Engineer: The target is a GRF-like zinc ribbon domain-containing protein from Aspergillus, with this sequence: MDPTSPHWAIRKAPRCLTCGSETRHRRTSRNNPNGNAGRPLYECTNSKCLKFSCFGDMRGVLMENPACNCSSLLHSRLQIAGRDRQYPRALHYTCAVGRCSYFSYLTNERDEKIIYTDPILAPAEMARRGL

The starting antibody Fv, numbered sequentially along each chain, is: VH: QVQLVQSGAEVKKPGASVKVSCKASGYTFTNSVISWVRQAPGQGLEWMGVIKVGGKTYYAQKLQGRVTMTTDTSTSTAYMELRSLRSDDTAVYYCARQFFVGLDVWGQGTTVTVSS VL: DIQMTQSPSSLSASVGDRVTITCRASEDIDNTLSWYQQKPGKAPKLLIYAVDILHTGVPSRFSGSGSGTDFTLTISSLQPEDFATYYCQQFYDLSTFGQGTKLEIK

A model of the two together, with the target as the first chain:
């Protein structure tokens, strides 16, 4: 096992929720600036889509997370939204296995979105923080 | 300590209904996922269904139409009701807390006997 | 429905033996597999989830492996307290248990 690489946990590629095409496993760039360097993921293979589907590891899958809408009610994954999302760096829950469209922002008691404002750390440190 | 404590044994006649309670303590019930599993005498485990507190349920196909699972957040309690009981519903009924792909905490079991 | 078939249905072994129990799914269930131990008159106890992750407090002689449709629970050196019935469970679509494997003292 390579100690510098995240462990693969989700091994069956889901179908792309946007276009229905197959997804393929990939890894994020080692230069990824969002704490996801080398992280396994699934991405749509349709050249006109290419959407991110889900990460392939267990980072961010925690007991306190709400369950997604899959028929087994699996606990969702906590993630930091990327710069291309409506609310950059917002914390949100998503289906950990990429099989349903469950999505929910993490909010404070005033229903305000929680934004990740701390430094982005190395993947192992981000994982320890539950991200 | 996380605990699930179930209601006591029940004896029922065919055609009746039974409602088993499962009270959770020692953790935050709000986002809990509870599975129900039964075991007939001398037999294996049979999954009955799963409920997300305050939300969705999914039932085993074989039981669809006869089972209802509910929760009460004010008492941190999950319920399973099985209707139109038959003698082959005689079993020990368990509730269990689900984390991702595992049932990590189990209730003590509730024996339900269905006999004429 | 996804069927889970365990093998063998029962086996006899001696303390100190290496024991393997297999579970086969009727379709690819990814990593959505857990293993349980149950002793007579007791609720089941989670051993392993997500194929190979040991539940807290479970002895390291238990291990899991496999992928897709074929999964294995291994006990590296059988202890007296390990004589029990073992179940696998899938969580890919709804959920189902295997029929169980009874492990008895030889």
């Amino acid at each position: 096992m390579d100690p510098t690489s995240p462990h693969w946990a989700i091994r069956k590629a889901p179908r792309c929720l946007t276009c229905g095409s197959e997804t393929r496993h990939r890894r994020t760039s080692r230069n990824n600036p969002n704490g996801n360097a080398g992280r396994p993921l699934y991405e749509c293979t349709n050249s006109k889509c290419l959407k991110f589907s889900c990460f392939g590891d267990m980072r961010g899958v925690l007991m306190e997370n709400p369950a997604c809408n899959c028929s087994s009610l699996l606990h969702s994954r906590l993630q930091i939204a990327g710069r291309d999302r409506q609310y950059p760096r917002a914390l949100h829950y998503t289906c950990a296995v990429g099989r349903c469209s469950y999505f929910s922002y993490l909010t404070n008691e005033r229903d305000e979105k929680i934004i990740y404002t701390d430094p982005i750390l190395a993947p192992a440190e981000m994982a320890r923080r539950g991200l | 300590q996380v605990q699930l404590v179930q209601s006591g044994a029940e004896v029922k006649k065919p055609g009746a209904s039974v409602k088993v309670s499962c009270k959770a303590s020692g953790y935050t019930f709000t986002n809990s996922v509870i599975s129900w599993v039964r075991q007939a005498p001398g037999q294996g485990l049979e999954w009955m269904g799963v409920i997300k507190v305050g939300g969705k349920t999914y039932y085993a196909q074989k039981l669809q139409g006869r089972v209802t699972m509910t929760t009460d957040t004010s008492t941190s309690t999950a319920y399973m009701e099985l209707r139109s009981l038959r003698s082959d519903d005689t079993a020990v009924y368990y509730c269990a807390r689900q984390f991702f792909v595992g049932l990590d905490v189990w209730g003590q079991g509730t024996t339900v006997t269905v006999s004429s | 429905d996804i069927q889970m078939t365990q093998s063998p249905s029962s086996l006899s072994a001696s303390v100190g033996d290496r024991v393997t129990i297999t579970c086969r799914a009727s379709e690819d269930i990814d990593n959505t597999l857990s293993w349980y131990q149950q002793k007579p008159g007791k609720a089941p106890k989670l051993l392993i989830y997500a194929v190979d992750i040991l539940h807290t407090g479970v002895p390291s002689r238990f291990s899991g492996s496999g992928s897709g449709t074929d999964f294995t629970l291994t006990i590296s050196s059988l202890q007296p307290e390990d004589f029990a019935t073992y179940y696998c469970q899938q969580f890919y679509d709804l959920s189902t248990f295997g029929q169980g494997t009874k492990l008895e003292i030889k």

Analyst: All structures and effects discussed here are predictions from a structural model, plausible but untested by experiment.

Engineer: What does light-chain D28E do in CDR-L1?

Analyst: It ranks worse than the starting design. D28 lies against target K12 and hydrogen-bonds to it through its own backbone. Glutamate still touches K12, but that bond disappears, as does the one from light-chain Y92 to K12. The charge is the same, so the extra length probably unsettles the arrangement around the lysine.

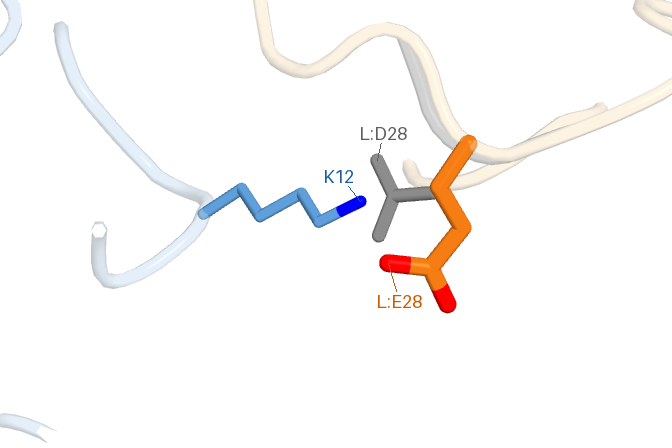
Light-chain D28E beside target K12, with the old side chain in gray, the new one in orange and the target in blue. These views use one predicted model apiece and draw its polar contacts as dashes; the text counts only contacts that most of the models share.

Engineer: And the same substitution nearby, light-chain D30E?

Analyst: The predicted effect is strongly negative. D30 nestles against target I10, R11 and K12 and hydrogen-bonds to the backbone of R11 and K12. Glutamate keeps only the contact with K12. Light-chain D28 gains a salt bridge to that lysine, while light-chain Y92 loses its hydrogen bond to it. Backbone bonds demand precise geometry, and the longer side chain seems to overshoot.

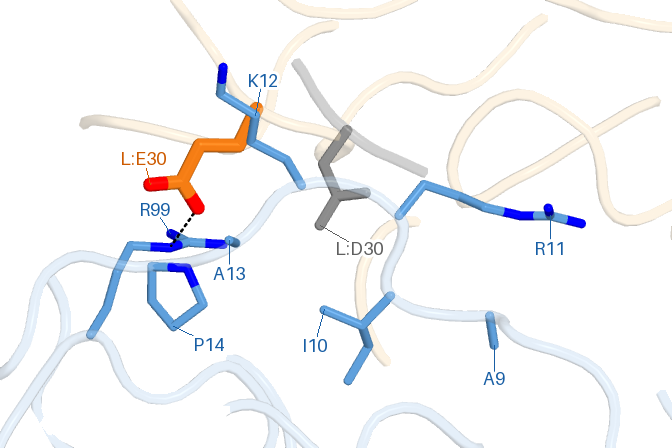
Light-chain D30E with target residues A9 through P14 and R99.

Engineer: How does heavy-chain V33L fare in CDR-H1?

Analyst: The modelled interface deteriorates. Valine rests against target H75, and leucine reaches L73 as well. However, heavy-chain N31 loses its bond to the backbone of target E64 and its contact with N65, and heavy-chain Y58 loses contact with target C70. The added bulk may nudge neighboring loops out of place.

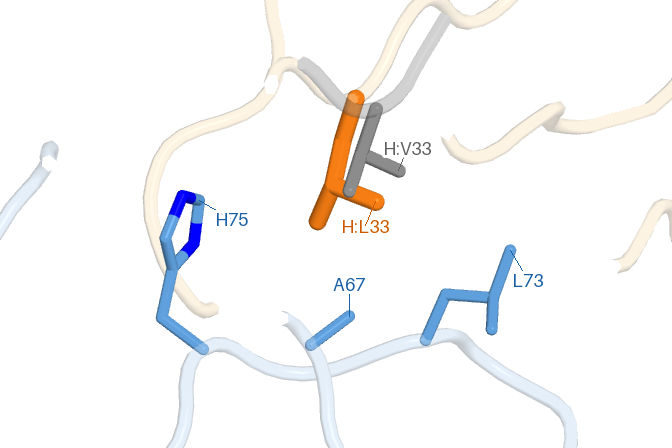
Heavy-chain V33L with target A67, L73 and H75.

Engineer: What about heavy-chain D104T in CDR-H3?

Analyst: Predicted binding is essentially unchanged. The aspartate only grazes target M63, and threonine makes no consistent contact with the target, so there is little at stake. The starting design remains the current lead.

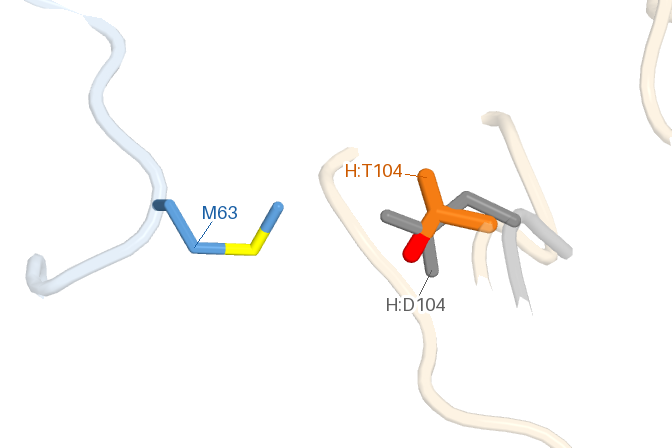
Heavy-chain D104T near target M63.

Engineer: What happens with a large aromatic in CDR-H1, heavy-chain N31W?

Analyst: The variant ranks about level with the current lead. Asparagine hydrogen-bonds to the backbone of target E64 and touches N65 and P66. Tryptophan gives up the bond but spreads across target E64, N65, P66 and Y93. The broader contact plausibly offsets the lost bond.

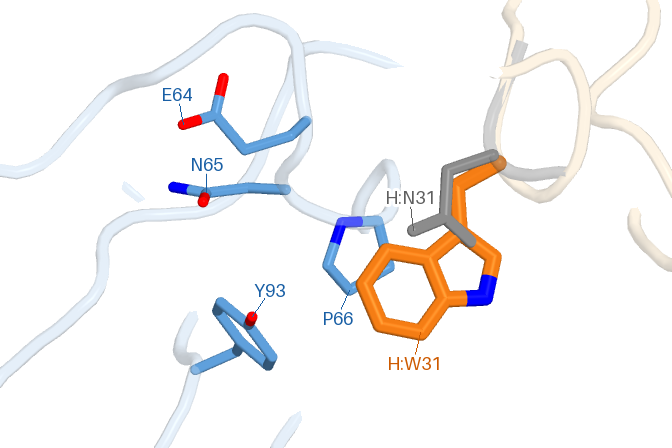
Heavy-chain N31W with target E64, N65, P66 and Y93.

Engineer: What does light-chain D30V do?

Analyst: It is far inferior by the score. The model finds no reliable placement for this variant, so I can't describe its contacts. Valine has no polar side-chain atoms to replace the aspartate's bonds to the backbone of target R11 and K12. Together with the glutamate result, this suggests the site needs both short reach and hydrogen-bond acceptors.

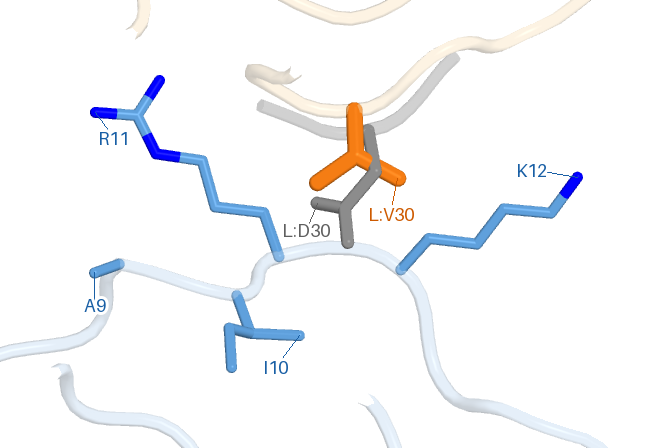
Light-chain D30V with target A9, I10, R11 and K12.

Engineer: How does heavy-chain N31F compare?

Analyst: The predicted effect is neutral. Phenylalanine keeps the contacts with target N65 and P66 and drops the backbone bond to E64. It comes out level even without tryptophan's wider reach, so that bond appears dispensable and the position fairly tolerant.

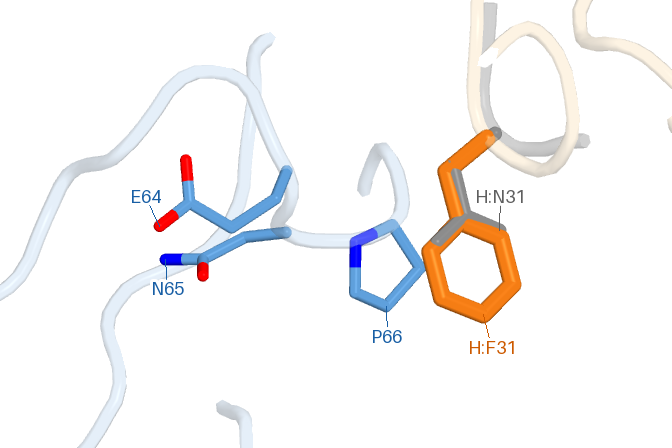
Heavy-chain N31F with target E64, N65 and P66.

Engineer: What is the effect of light-chain Y92V in CDR-L3?

Analyst: Predicted binding is reduced. Tyrosine lies against target K12 and R99, bonding to K12 through its side chain and to R99 through its backbone. Valine merely brushes target S71. Salt bridges appear from light-chain D28 to K12 and from light-chain D30 to R99, but D30 loses its bond to the R11 backbone. Contacts also vanish between light-chain N31 and target A9, and between heavy-chain Y58 and target C70. The new charge pairs apparently cannot replace the ring.

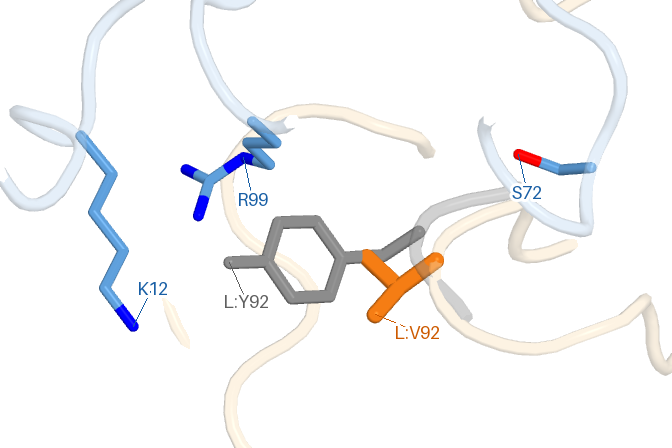
Light-chain Y92V with target K12, S72 and R99.

Engineer: And heavy-chain D104N?

Analyst: It makes no appreciable difference to the ranking. Asparagine skims target M63 much as aspartate does. Like threonine, it removes the charge at no evident cost, which fits a position on the fringe of the interface.

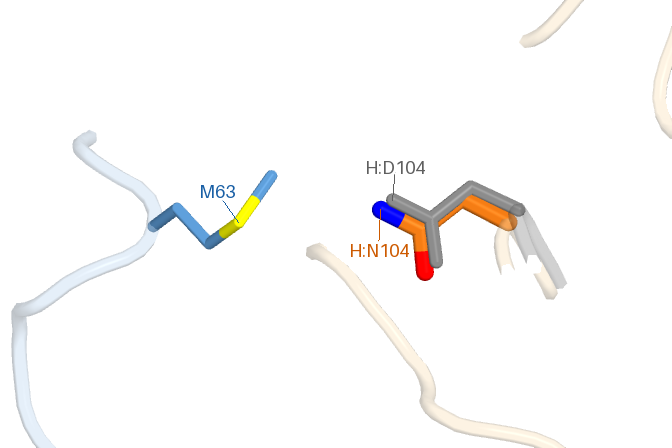
Heavy-chain D104N near target M63.

Engineer: What about a small polar residue, light-chain Y92S?

Analyst: That variant ranks worse. Serine has only glancing contact with target S71, S72 and R99, and tyrosine's bonds to K12 and R99 are gone. Light-chain D30 again picks up a salt bridge to R99. Since a small hydrophobic residue and a small hydroxyl-bearing one both fall short, tyrosine's reach and flat surface probably matter.

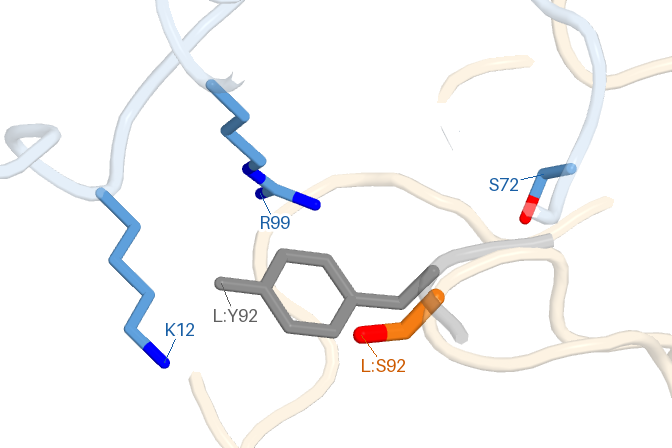
Light-chain Y92S with target K12, S72 and R99.

Engineer: What comes of heavy-chain R97G in CDR-H3?

Analyst: The predicted effect is negative. Arginine leans on target M63, whereas glycine has no lasting contact. Elsewhere, light-chain L94 gains contact with target S71 and light-chain N31 loses it with A9. Besides giving up the methionine contact, glycine may loosen the base of the loop.

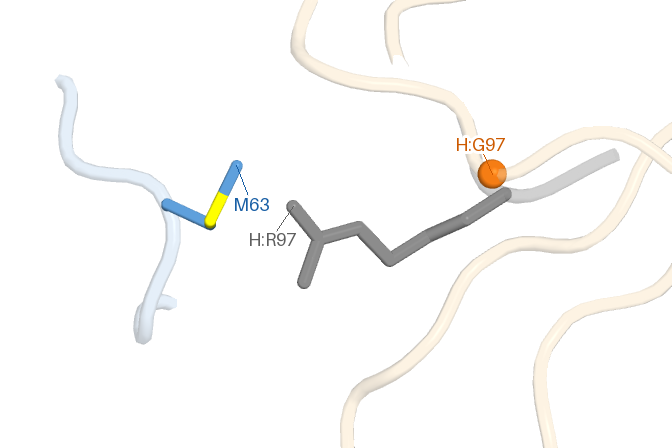
Heavy-chain R97G near target M63.

Engineer: How does heavy-chain Y58R do in CDR-H2?

Analyst: The modelled interface improves, and this variant becomes the current lead. Tyrosine hydrogen-bonds to the backbone of target N69 and touches C70, S71 and L73. Arginine keeps all of that except the C70 contact, and light-chain N31 stops resting against target A9. The contacts alone don't explain the gain. Arginine's charged, flexible end may be a better partner for a backbone carbonyl, but that is conjecture.

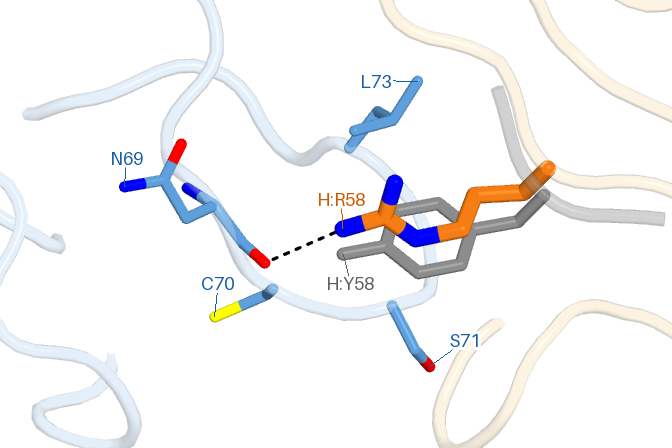
Heavy-chain Y58R with target N69, C70, S71 and L73.

Engineer: With that arginine in place, what does light-chain F91S do in CDR-L3?

Analyst: It is inferior to the current lead by the score. The hydrogen bond to target S72 survives, since it comes from the binder's backbone. What disappears is the contact between heavy-chain F99 and target H75. The light-chain ring may therefore act indirectly, bracing CDR-H3 against the target.

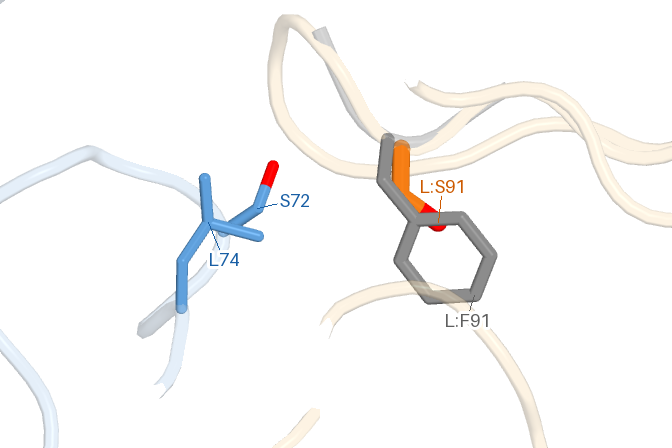
Light-chain F91S with target S72 and L74.

Engineer: And light-chain N31F in CDR-L1, also on the Y58R background?

Analyst: Predicted binding is greatly improved, making this the current lead. Asparagine offers a hydrogen bond to the backbone of target A9. Phenylalanine trades it for contact with target A9, I10 and V97, all nonpolar. Heavy-chain F100 shifts from target V97 to A96, and light-chain I53 now meets target M58. The ring likely fills a hydrophobic patch that asparagine leaves poorly covered.

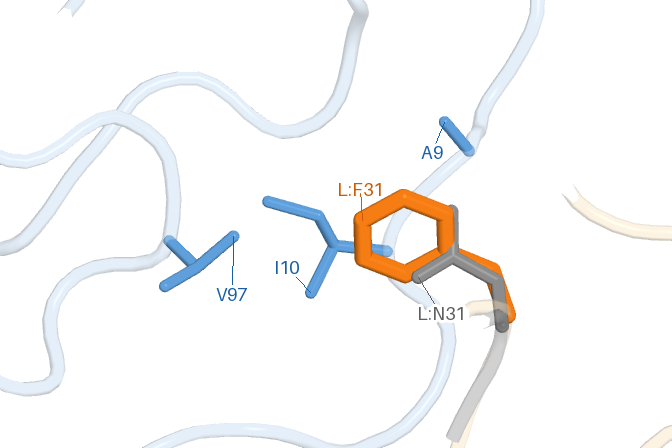
Light-chain N31F with target A9, I10 and V97.

Engineer: Which design is best overall?

Analyst: The one with heavy-chain Y58R + light-chain N31F. It ranks far better than the starting design, and its interface is predicted with confidence. Its sequence is: VH: QVQLVQSGAEVKKPGASVKVSCKASGYTFTNSVISWVRQAPGQGLEWMGVIKVGGKTRYAQKLQGRVTMTTDTSTSTAYMELRSLRSDDTAVYYCARQFFVGLDVWGQGTTVTVSS VL: DIQMTQSPSSLSASVGDRVTITCRASEDIDFTLSWYQQKPGKAPKLLIYAVDILHTGVPSRFSGSGSGTDFTLTISSLQPEDFATYYCQQFYDLSTFGQGTKLEIK

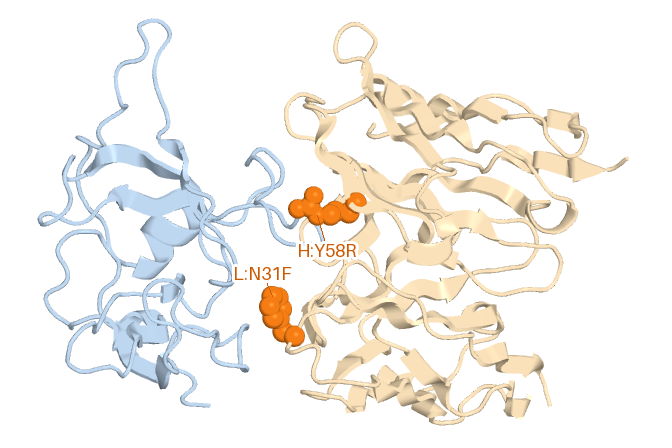
The whole final complex, with the target in pale blue, the binder in pale orange and the side chains that differ from the start as orange spheres.

Engineer: So what does this target want from a binder?

Analyst: The predictions favor matching each stretch of its loops with a particular chemistry. At target A9 through K12, that means a short aspartate at light-chain 30 to bond with the backbone, and an aromatic at light-chain 31 to cover A9, I10 and V97. Light-chain Y92 spans target K12 and R99, and light-chain D52 pairs with target R11.

In the middle, heavy-chain F99, F100 and V101 cover a largely hydrophobic surface including target M58, V61, L62, M63 and L74, although no variant tests them directly. Heavy-chain R97 adds contact with M63, and light-chain F91 seems to provide support. Along target N69 through L73, arginine is preferred to tyrosine at heavy-chain 58, while CDR-L3 hydrogen-bonds to target S71 and S72.

The predictions argue against lengthening light-chain D28 or D30, making light-chain 30 hydrophobic, enlarging heavy-chain V33, or shrinking light-chain F91, light-chain Y92 or heavy-chain R97. Heavy-chain 31 and 104 accept the substitutions tried without gain. An extra contact or salt bridge is no guarantee of improvement, and the largest predicted gain comes from placing a hydrophobic ring against nonpolar target side chains while the neighboring D30 keeps its backbone bonds.